# Side-chain replacements in a minibinder against ribosomal RNA large subunit methyltransferase H

The target was bacterial ribosomal RNA large subunit methyltransferase H.

Target sequence: MRVTIAAIGKAKPGILRDLYRHYAERSRWPVVLKEMEVKAKLPAPEMMAREAALLLEAVPSGARLVALDERGRDLSSADLAATLGGWRDGGTGDIAFVIGGADGLDENVRRQADLLLAFGRATWPHMMVRGMLAEQLYRAQQILAGHPYHRE

Starting binder sequence: NELDEVPIVSEEDQRGNRILTLSAAGISLIVRATADSVVLELRFDPRVRHTRRQQRRIFQNMLDLLLETPEEDRDPTQKAAKRTLERLVRLVSQ

This is the structural model for those sequences.
């Protein structure tokens, strides 16, 4: 199963980029990070709409779409693994995760998503969310393989 | 204006290979970097025509976006794209 992570903003060298790379390089599923930028001084709603268009363009045809949104479902690691495993076993070849910019995701992206996903009720920096996602994808793979990385 | 809008897309795989894509008005600059190489491709949509002034504007806008990244923060794809765009701007300005 191929994973595309489409995210607004280019990560700078530093601990948050290293966190992402650490778990992405350990993934047994192919993972590509697509970083997109809109360089304009626009009001937040217009900026979010431009960002949404770029994010949706990056989604592979026929992919399951997961939107990272603080109002999304707060799944356990086991529930997330079960969801991804169910899609894989059902014949899904591509999954796309989309992460908005500082202003969040446009409604058009949320409406098209197969799953709205949150990492708890807290607000996280969008650059940190990439690393958290990569860790949870790695953890989901370990759960599905029966590997002891995930412990209850 | 569409000539002034240049979406920037960077891709990174698990091995750290990168692809930078700058596209505007039927012109695409694609830069692929691995640990050992940097390869550039410049594509023109044959259905789109540009005056020299329009080409200069497109290349200058692409260059200006790369210049927003401080030199110390540029990755190999951004460095190569910058050098190439500097040359392209000079070429179409003659």
């Amino acid at each position: 199963m191929r994973v595309t992570i489409a995210a607004i903003g280019k990560a700078k060298p530093g601990i948050l980029r290293d966190l992402y790379r650490h778990y992405a390089e350990r993934s047994r599923w192919p993972v590509v990070l697509k970083e997109m930028e809109v360089k304009a001084k626009l009001p937040a709603p217009e900026m979010m709409a431009r960002e949404a268009a770029l994010l949706l363009e990056a989604v592979p045809s026929g992919a399951r779409l997961v939107a990272l949104d603080e109002r999304g479902r707060d799944l356990s690691s086991a529930d997330l693994a079960a969801t991804l495993g169910g899609w894989r076993d059902g014949g899904t070849g591509d999954i796309a995760f989309v992460i908005g910019g500082a202003d969040g995701l446009d409604e058009n992206v949320r409406r098209q998503a197969d799953l709205l996903l949150a990492f708890g009720r807290a607000t996280w920096p969008h650059m940190m969310v990439r690393g958290m996602l990569a860790e949870q994808l790695y953890r989901a793979q370990q759960i599905l393989a029966g590997h002891p990385y995930h412990r209850e | 204006n569409e000539l002034d809008e240049v979406p920037i897309v960077s891709e990174e795989d698990q091995r750290g290979n990168r692809i930078l894509t700058l596209s505007a008005a039927g012109i695409s600059l694609i830069v692929r970097a691995t640990a050992d190489s940097v390869v550039l491709e410049l594509r023109f949509d044959p259905r789109v025509r540009h005056t020299r002034r329009q080409q200069r504007r497109i290349f200058q806008n692409m260059l200006d976006l790369l210049l927003e990244t401080p030199e110390e923060d540029r990755d190999p794809t951004q460095k190569a794209a910058k050098r190439t765009l500097e040359r392209l701007v000079r070429l179409v300005s003659q």

All structures and binding changes described here were predicted computationally, and none was measured in the laboratory.

## Step 1: L65→G

The predicted binding call for L65→G was a gain. In the binder's first helix, L65 had rested against target K39, which the glycine only grazed. Meanwhile, binder I8 came to pack against K39, and binder E5 against target R50. Removing the leucine may have let the lysine settle against the binder's first strand. This variant became the working design.

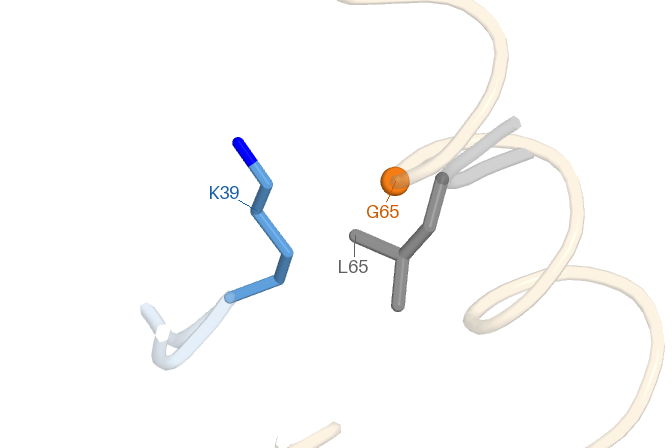
L65→G beside target K39, with the old side chain in gray, the new residue in orange and the target in blue. Only one of the repeated predictions is pictured each time, with dashes for its possible hydrogen bonds; some don't hold up in repeat predictions, and the text doesn't count them.

## Step 2: E12→M

With E12→M, the binder was predicted to bind far more weakly than the working design. Binder E12, in the first strand, had formed a salt bridge with target R21 and a backbone hydrogen bond with target L33. The variant could not be placed on the target with confidence, so the lost charge pair was only a plausible cause. E12 was retained.

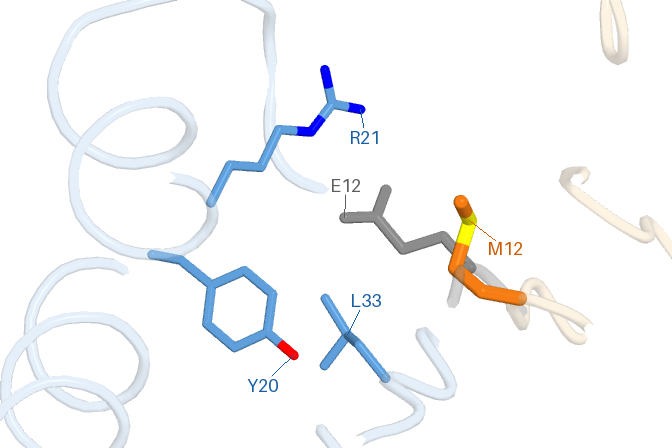
E12→M laid onto the earlier design's pose, near target Y20, R21 and L33.

## Step 3: L40→P

The L40→P variant showed improved predicted binding. Position 40 lay in the binder's fourth strand, and neither leucine nor proline made a persistent contact with the target, so the contacts did not explain the gain. P40 joined G65 in the working design.

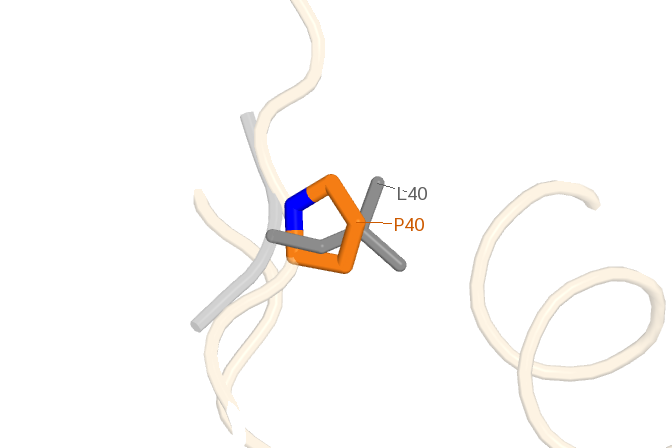
L40→P, with no target residue close enough to be drawn.

## Step 4: E68→W

The computed call for E68→W was a large loss of binding. From the first helix, binder E68 had both packed against target K39 and formed a salt bridge with it. Tryptophan scarcely reached the lysine, and binder E5 lost contact with target A40. A neutral ring was apparently a poor substitute for a carboxylate beside this positive charge, and the replacement was dropped.

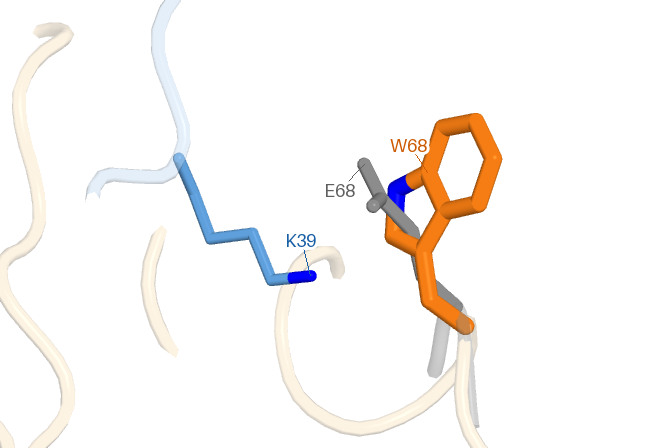
E68→W beside target K39.

## Step 5: V6→Y

The binder carrying V6→Y was predicted to bind more weakly than the working design. Binder V6, in the first strand, had shared a backbone hydrogen bond with target K39. Tyrosine kept that bond and added packing against the lysine, but binder E68 stopped packing there, and binder E5 no longer packed against target V38 and R50. The ring seemed to gain its contact at its neighbours' expense, and V6 stayed.

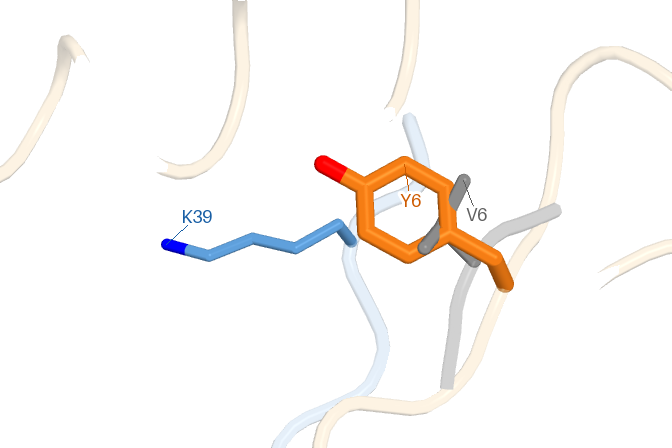
V6→Y next to target K39.

## Step 6: I8→V and V9→F

The variant combining I8→V and V9→F showed reduced predicted binding. In the first strand, V8 preserved the backbone hydrogen bond to target E37 and the packing against target K39, while F9 reached target L54 in addition to M36. Binder S10 gained a hydrogen bond to target E35. However, K39 lost its backbone bond with binder V6 and its packing with binder E68. Neither replacement could be blamed alone, and neither was kept.

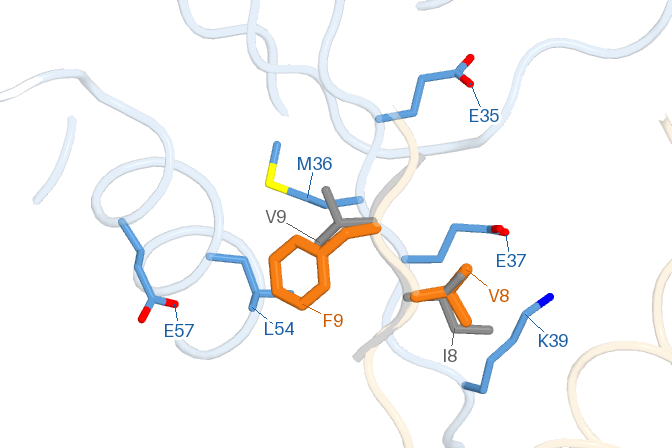
I8→V and V9→F among target E35, M36, E37, K39, L54 and E57.

## Step 7: V6→W

For V6→W, the modelled binding call was a loss. Tryptophan lay against target K39 but lacked the backbone hydrogen bond that valine had made. Packing was also lost between binder E68 and K39, and between binder E5 and target V38 and A40. Together with the tyrosine result, this suggested that large aromatic side chains disturbed this end of the strand. The working design was unchanged.

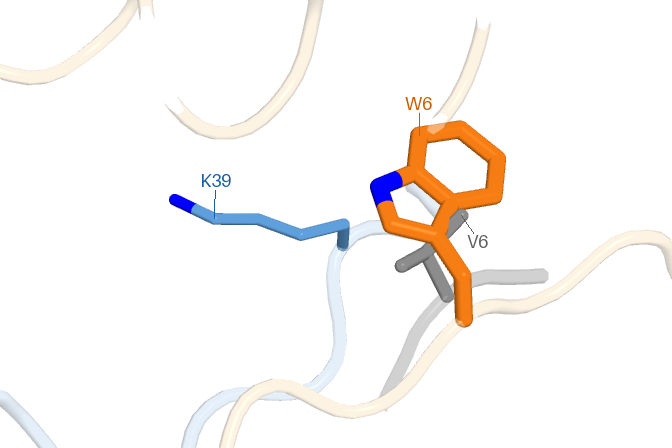
V6→W beside target K39.

## Step 8: I8→Y

On evaluation, I8→Y gave weaker predicted binding than the working design. Tyrosine maintained the backbone bond to target E37 and the contact with target K39, and also reached target K10. Yet binder V6 lost its backbone bond to K39, and binder E5 its packing against target A40 and R50. Accommodating the ring probably loosened the preceding stretch of the binder, and I8 was retained.

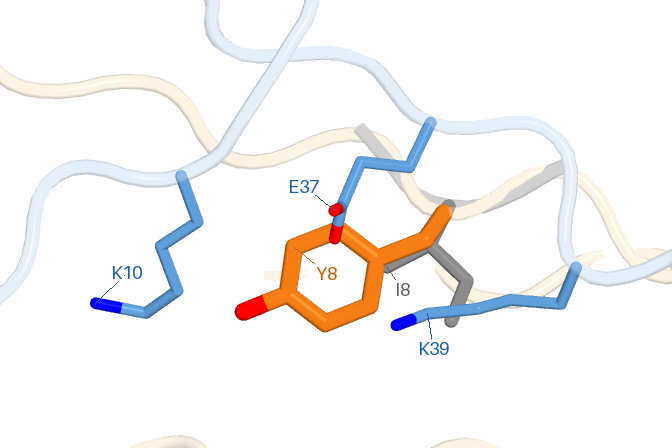
I8→Y with target K10, E37 and K39.

## Step 9: I8→A

The I8→A variant showed greatly reduced binding in the prediction. Alanine still paired with the backbone of target E37 but no longer packed against target K39, which also lost its backbone bond to binder V6 and its packing with binder E68. Isoleucine may therefore have supported the lysine's aliphatic stem and helped to position it for those partners. The variant was set aside.

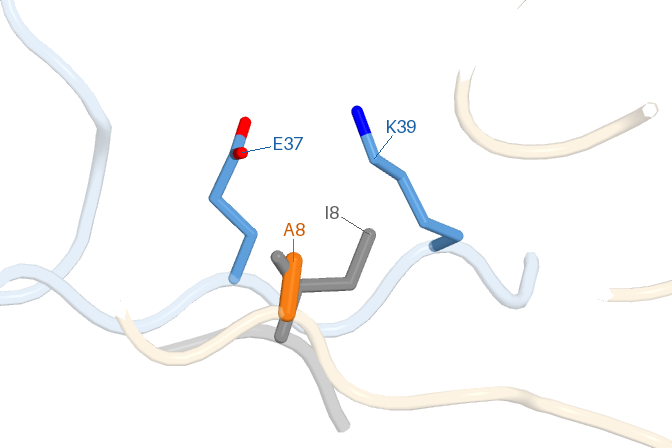
I8→A near target E37 and K39.

## Step 10: D13→Q and D73→R

The predicted call for D13→Q with D73→R was a large loss of binding. Binder D13, in the first strand, had only brushed target V31 and V32, while binder D73 had rested against target P13 from a loop. No reliable pose emerged for the variant. Removing negative charge and adding positive charge may have been unfavourable near the target's basic residues, but the replacements could not be judged separately. Both aspartates stayed.

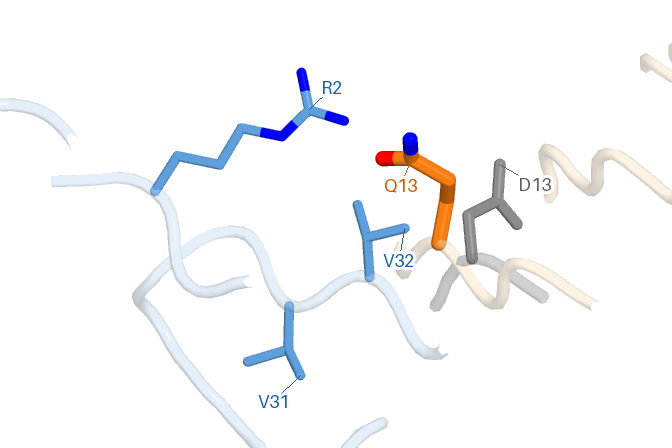
D13→Q near target R2, V31 and V32.

## Step 11: V6→W and Q78→R

With V6→W and Q78→R together, the binder was expected to bind more weakly than the working design. Binder W6 hardly touched target K39 and lacked valine's backbone bond. In the second helix, R78 kept glutamine's packing against target K10 and formed a salt bridge with target E37, but placed a positive charge beside K10. Since V6→W had already been unfavourable alone, the arginine's own effect remained unclear. Neither was carried forward.

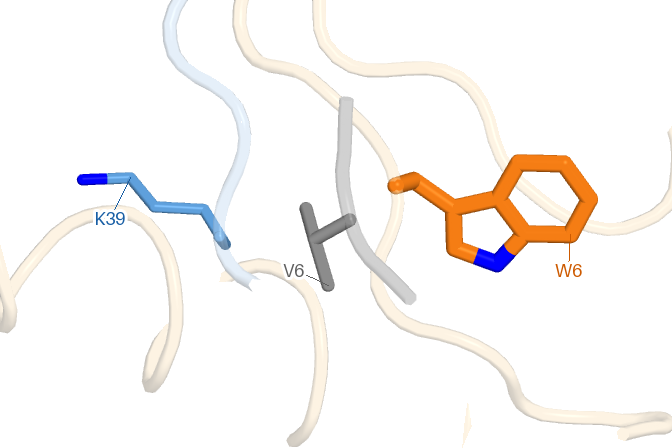
V6→W alongside target K39.

## Step 12: V9→I

The V9→I variant showed essentially unchanged predicted binding. Both side chains packed against target M36 from the binder's first strand, and the extra carbon found no new partner. Either β-branched hydrophobic residue appeared to suit the methionine, and the working design kept V9.

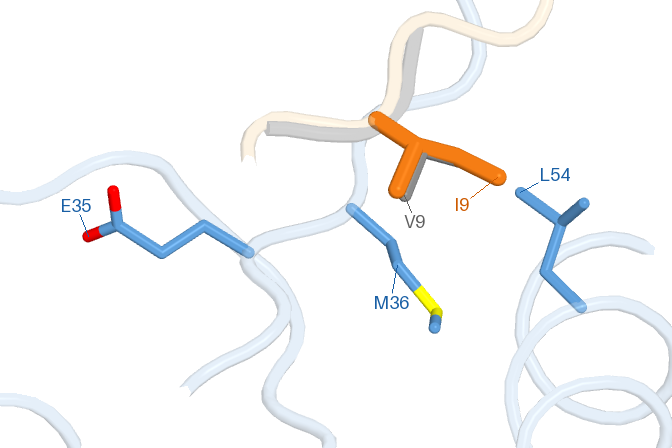
V9→I with target E35, M36 and L54.

## Step 13: E68→K and D75→Y

The computed binding call for E68→K with D75→Y was a loss. The pair removed the salt bridges from binder E68 to target K39 and from the binder's loop residue D75 to target K10. K68 made little contact with K39, whereas Y75 hydrogen-bonded to target R17 and R21. Binder R18 also lost its salt bridge with target E35. The new bonds apparently failed to offset the lost charge pairs, although each replacement's share was unresolved. Both were dropped.

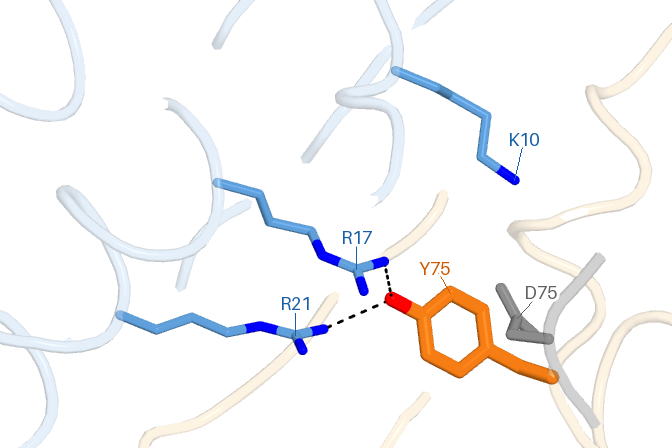
D75→Y near target K10, R17 and R21.

## Step 14: V9→E and D73→I

The binder bearing V9→E and D73→I was predicted to bind far more weakly than the working design. Binder V9 and D73 had packed against target M36 and P13, respectively, but neither new residue held a stable contact. The pose shifted, and binder E5 lost its packing against target V38, A40 and R50. A carboxylate facing the nonpolar methionine was a plausible cause, though D73→I could also have contributed. The pair was not adopted.

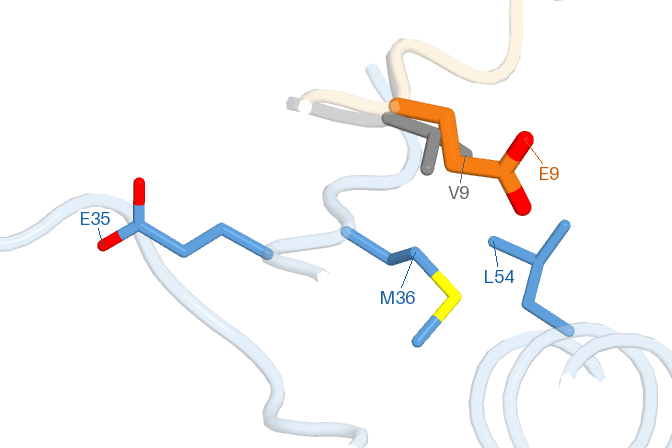
V9→E with target E35, M36 and L54.

## Step 15: I8→R

The I8→R variant showed sharply reduced predicted binding. Binder I8 had paired with the backbone of target E37 and leaned against target K39, whereas the variant had no dependable placement. Arginine would have brought a positive charge near the lysine, although this explanation remained conjecture. As with alanine and tyrosine, departing from a medium-sized aliphatic side chain seemed costly, and I8 stayed.

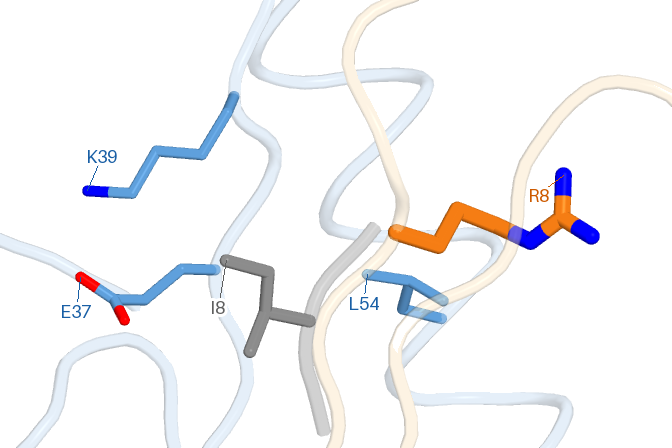
I8→R laid onto the earlier design's pose, near target E37, K39 and L54.

## Step 16: E12→F

The modelled binding call for E12→F was a loss. Phenylalanine kept the backbone bond to target L33 and packed against L33 and E35, but gave up the salt bridge with target R21. Salt bridges from binder R18 to target E35 and from binder D75 to target K10 also disappeared, although binder T69 and Q78 made new contacts with K10. With the methionine result, this pointed to a preference for negative charge at position 12, where glutamate was kept.

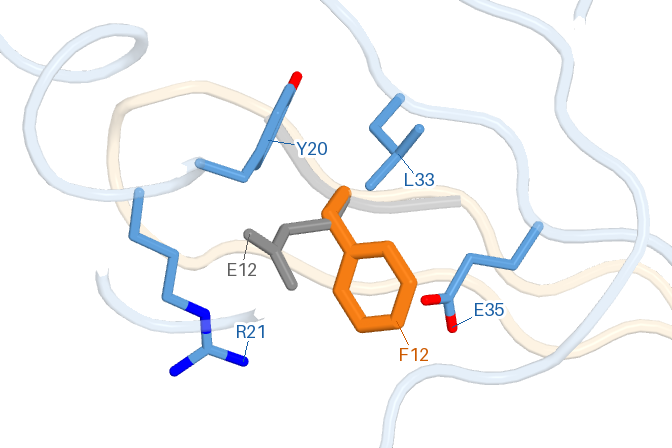
E12→F among target Y20, R21, L33 and E35.

## Step 17: Q14→N

With Q14→N, the binder was predicted to bind about as strongly as the working design. From a loop, binder Q14 had hydrogen-bonded to the backbone of target A24, S27, W29 and V31. Asparagine lost the bond to S27 but kept the others, adding packing against A24 and a backbone-to-backbone bond with V31. The shorter amide seemed to serve much the same role, and Q14 remained.

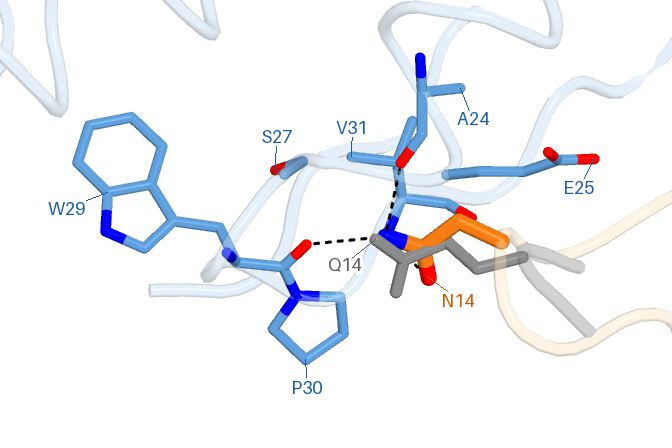
Q14→N with target A24, E25, S27, W29, P30 and V31.

## Step 18: E5→I and Q78→E

The variant combining E5→I and Q78→E showed improved predicted binding. In the binder's N-terminal loop, I5 kept the packing against target A40 and R50 and touched target L42 instead of V38. The salt bridge from position 5 to R50 was lost, but binder E2 formed one in its place. In the second helix, E78 retained the packing against target K10 and added a salt bridge, while binder R18 no longer sat close to that lysine's like charge. Both changes appeared chemically suitable, but neither was tested alone. They entered the working design together.

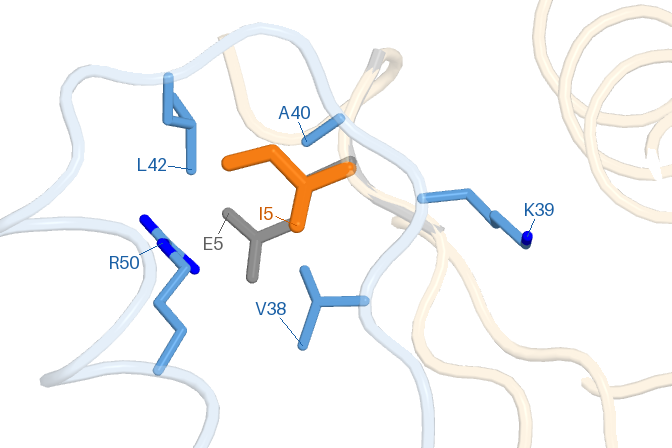
E5→I among target V38, K39, A40, L42 and R50.

## The final design

The highest-ranked design carried E5→I, L40→P, L65→G and Q78→E. It was predicted to bind far better than the starting design, and its interface was modelled with confidence.

Final binder sequence: NELDIVPIVSEEDQRGNRILTLSAAGISLIVRATADSVVPELRFDPRVRHTRRQQRRIFQNMLDGLLETPEEDRDPTEKAAKRTLERLVRLVSQ

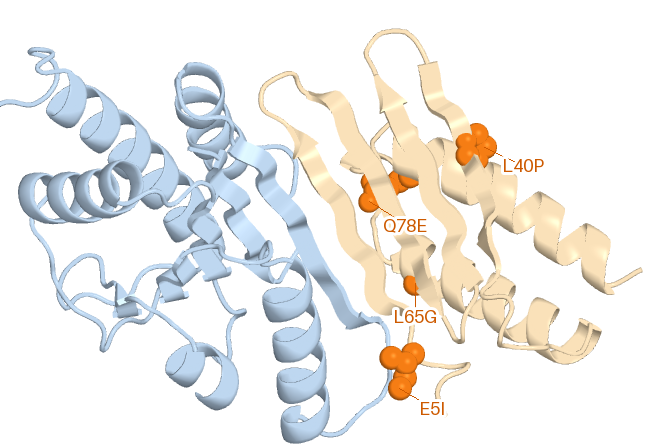
The whole final complex, with the target in pale blue, the binder in pale orange and the side chains that differ from the start as orange spheres.

## What the predictions favoured

The predictions favoured a binder strand paired with a target strand, with backbone hydrogen bonds from binder V6, I8, S10 and E12 to target K39, E37, E35 and L33, respectively. Modest aliphatic side chains suited its first half: valine at position 6, isoleucine at 8 against target K39, and valine or isoleucine at 9 against target M36. Beyond the strand, glutamine or asparagine at binder position 14 engaged the target backbone. Glycine was preferred to leucine at binder position 65, as was proline at 40, the latter without an evident interface explanation.

Around this strand, the favoured designs met basic target residues with acidic side chains. The clearest cases were binder E12 with target R21 and binder E68 with target K39. Support for binder D75 and E78 near target K10, and for binder I5 against target A40 and L42, came only from paired replacements.

The predictions argued against aromatic residues at binder positions 6 and 8, a very small or positive side chain at 8, and hydrophobic substitutes for the glutamates at 12 and 68. Less certainly, they disfavoured a negative charge at 9 and the removal of D73. Added contacts from a bulky side chain did not compensate when the surrounding packing, backbone pairing or salt bridges were disturbed.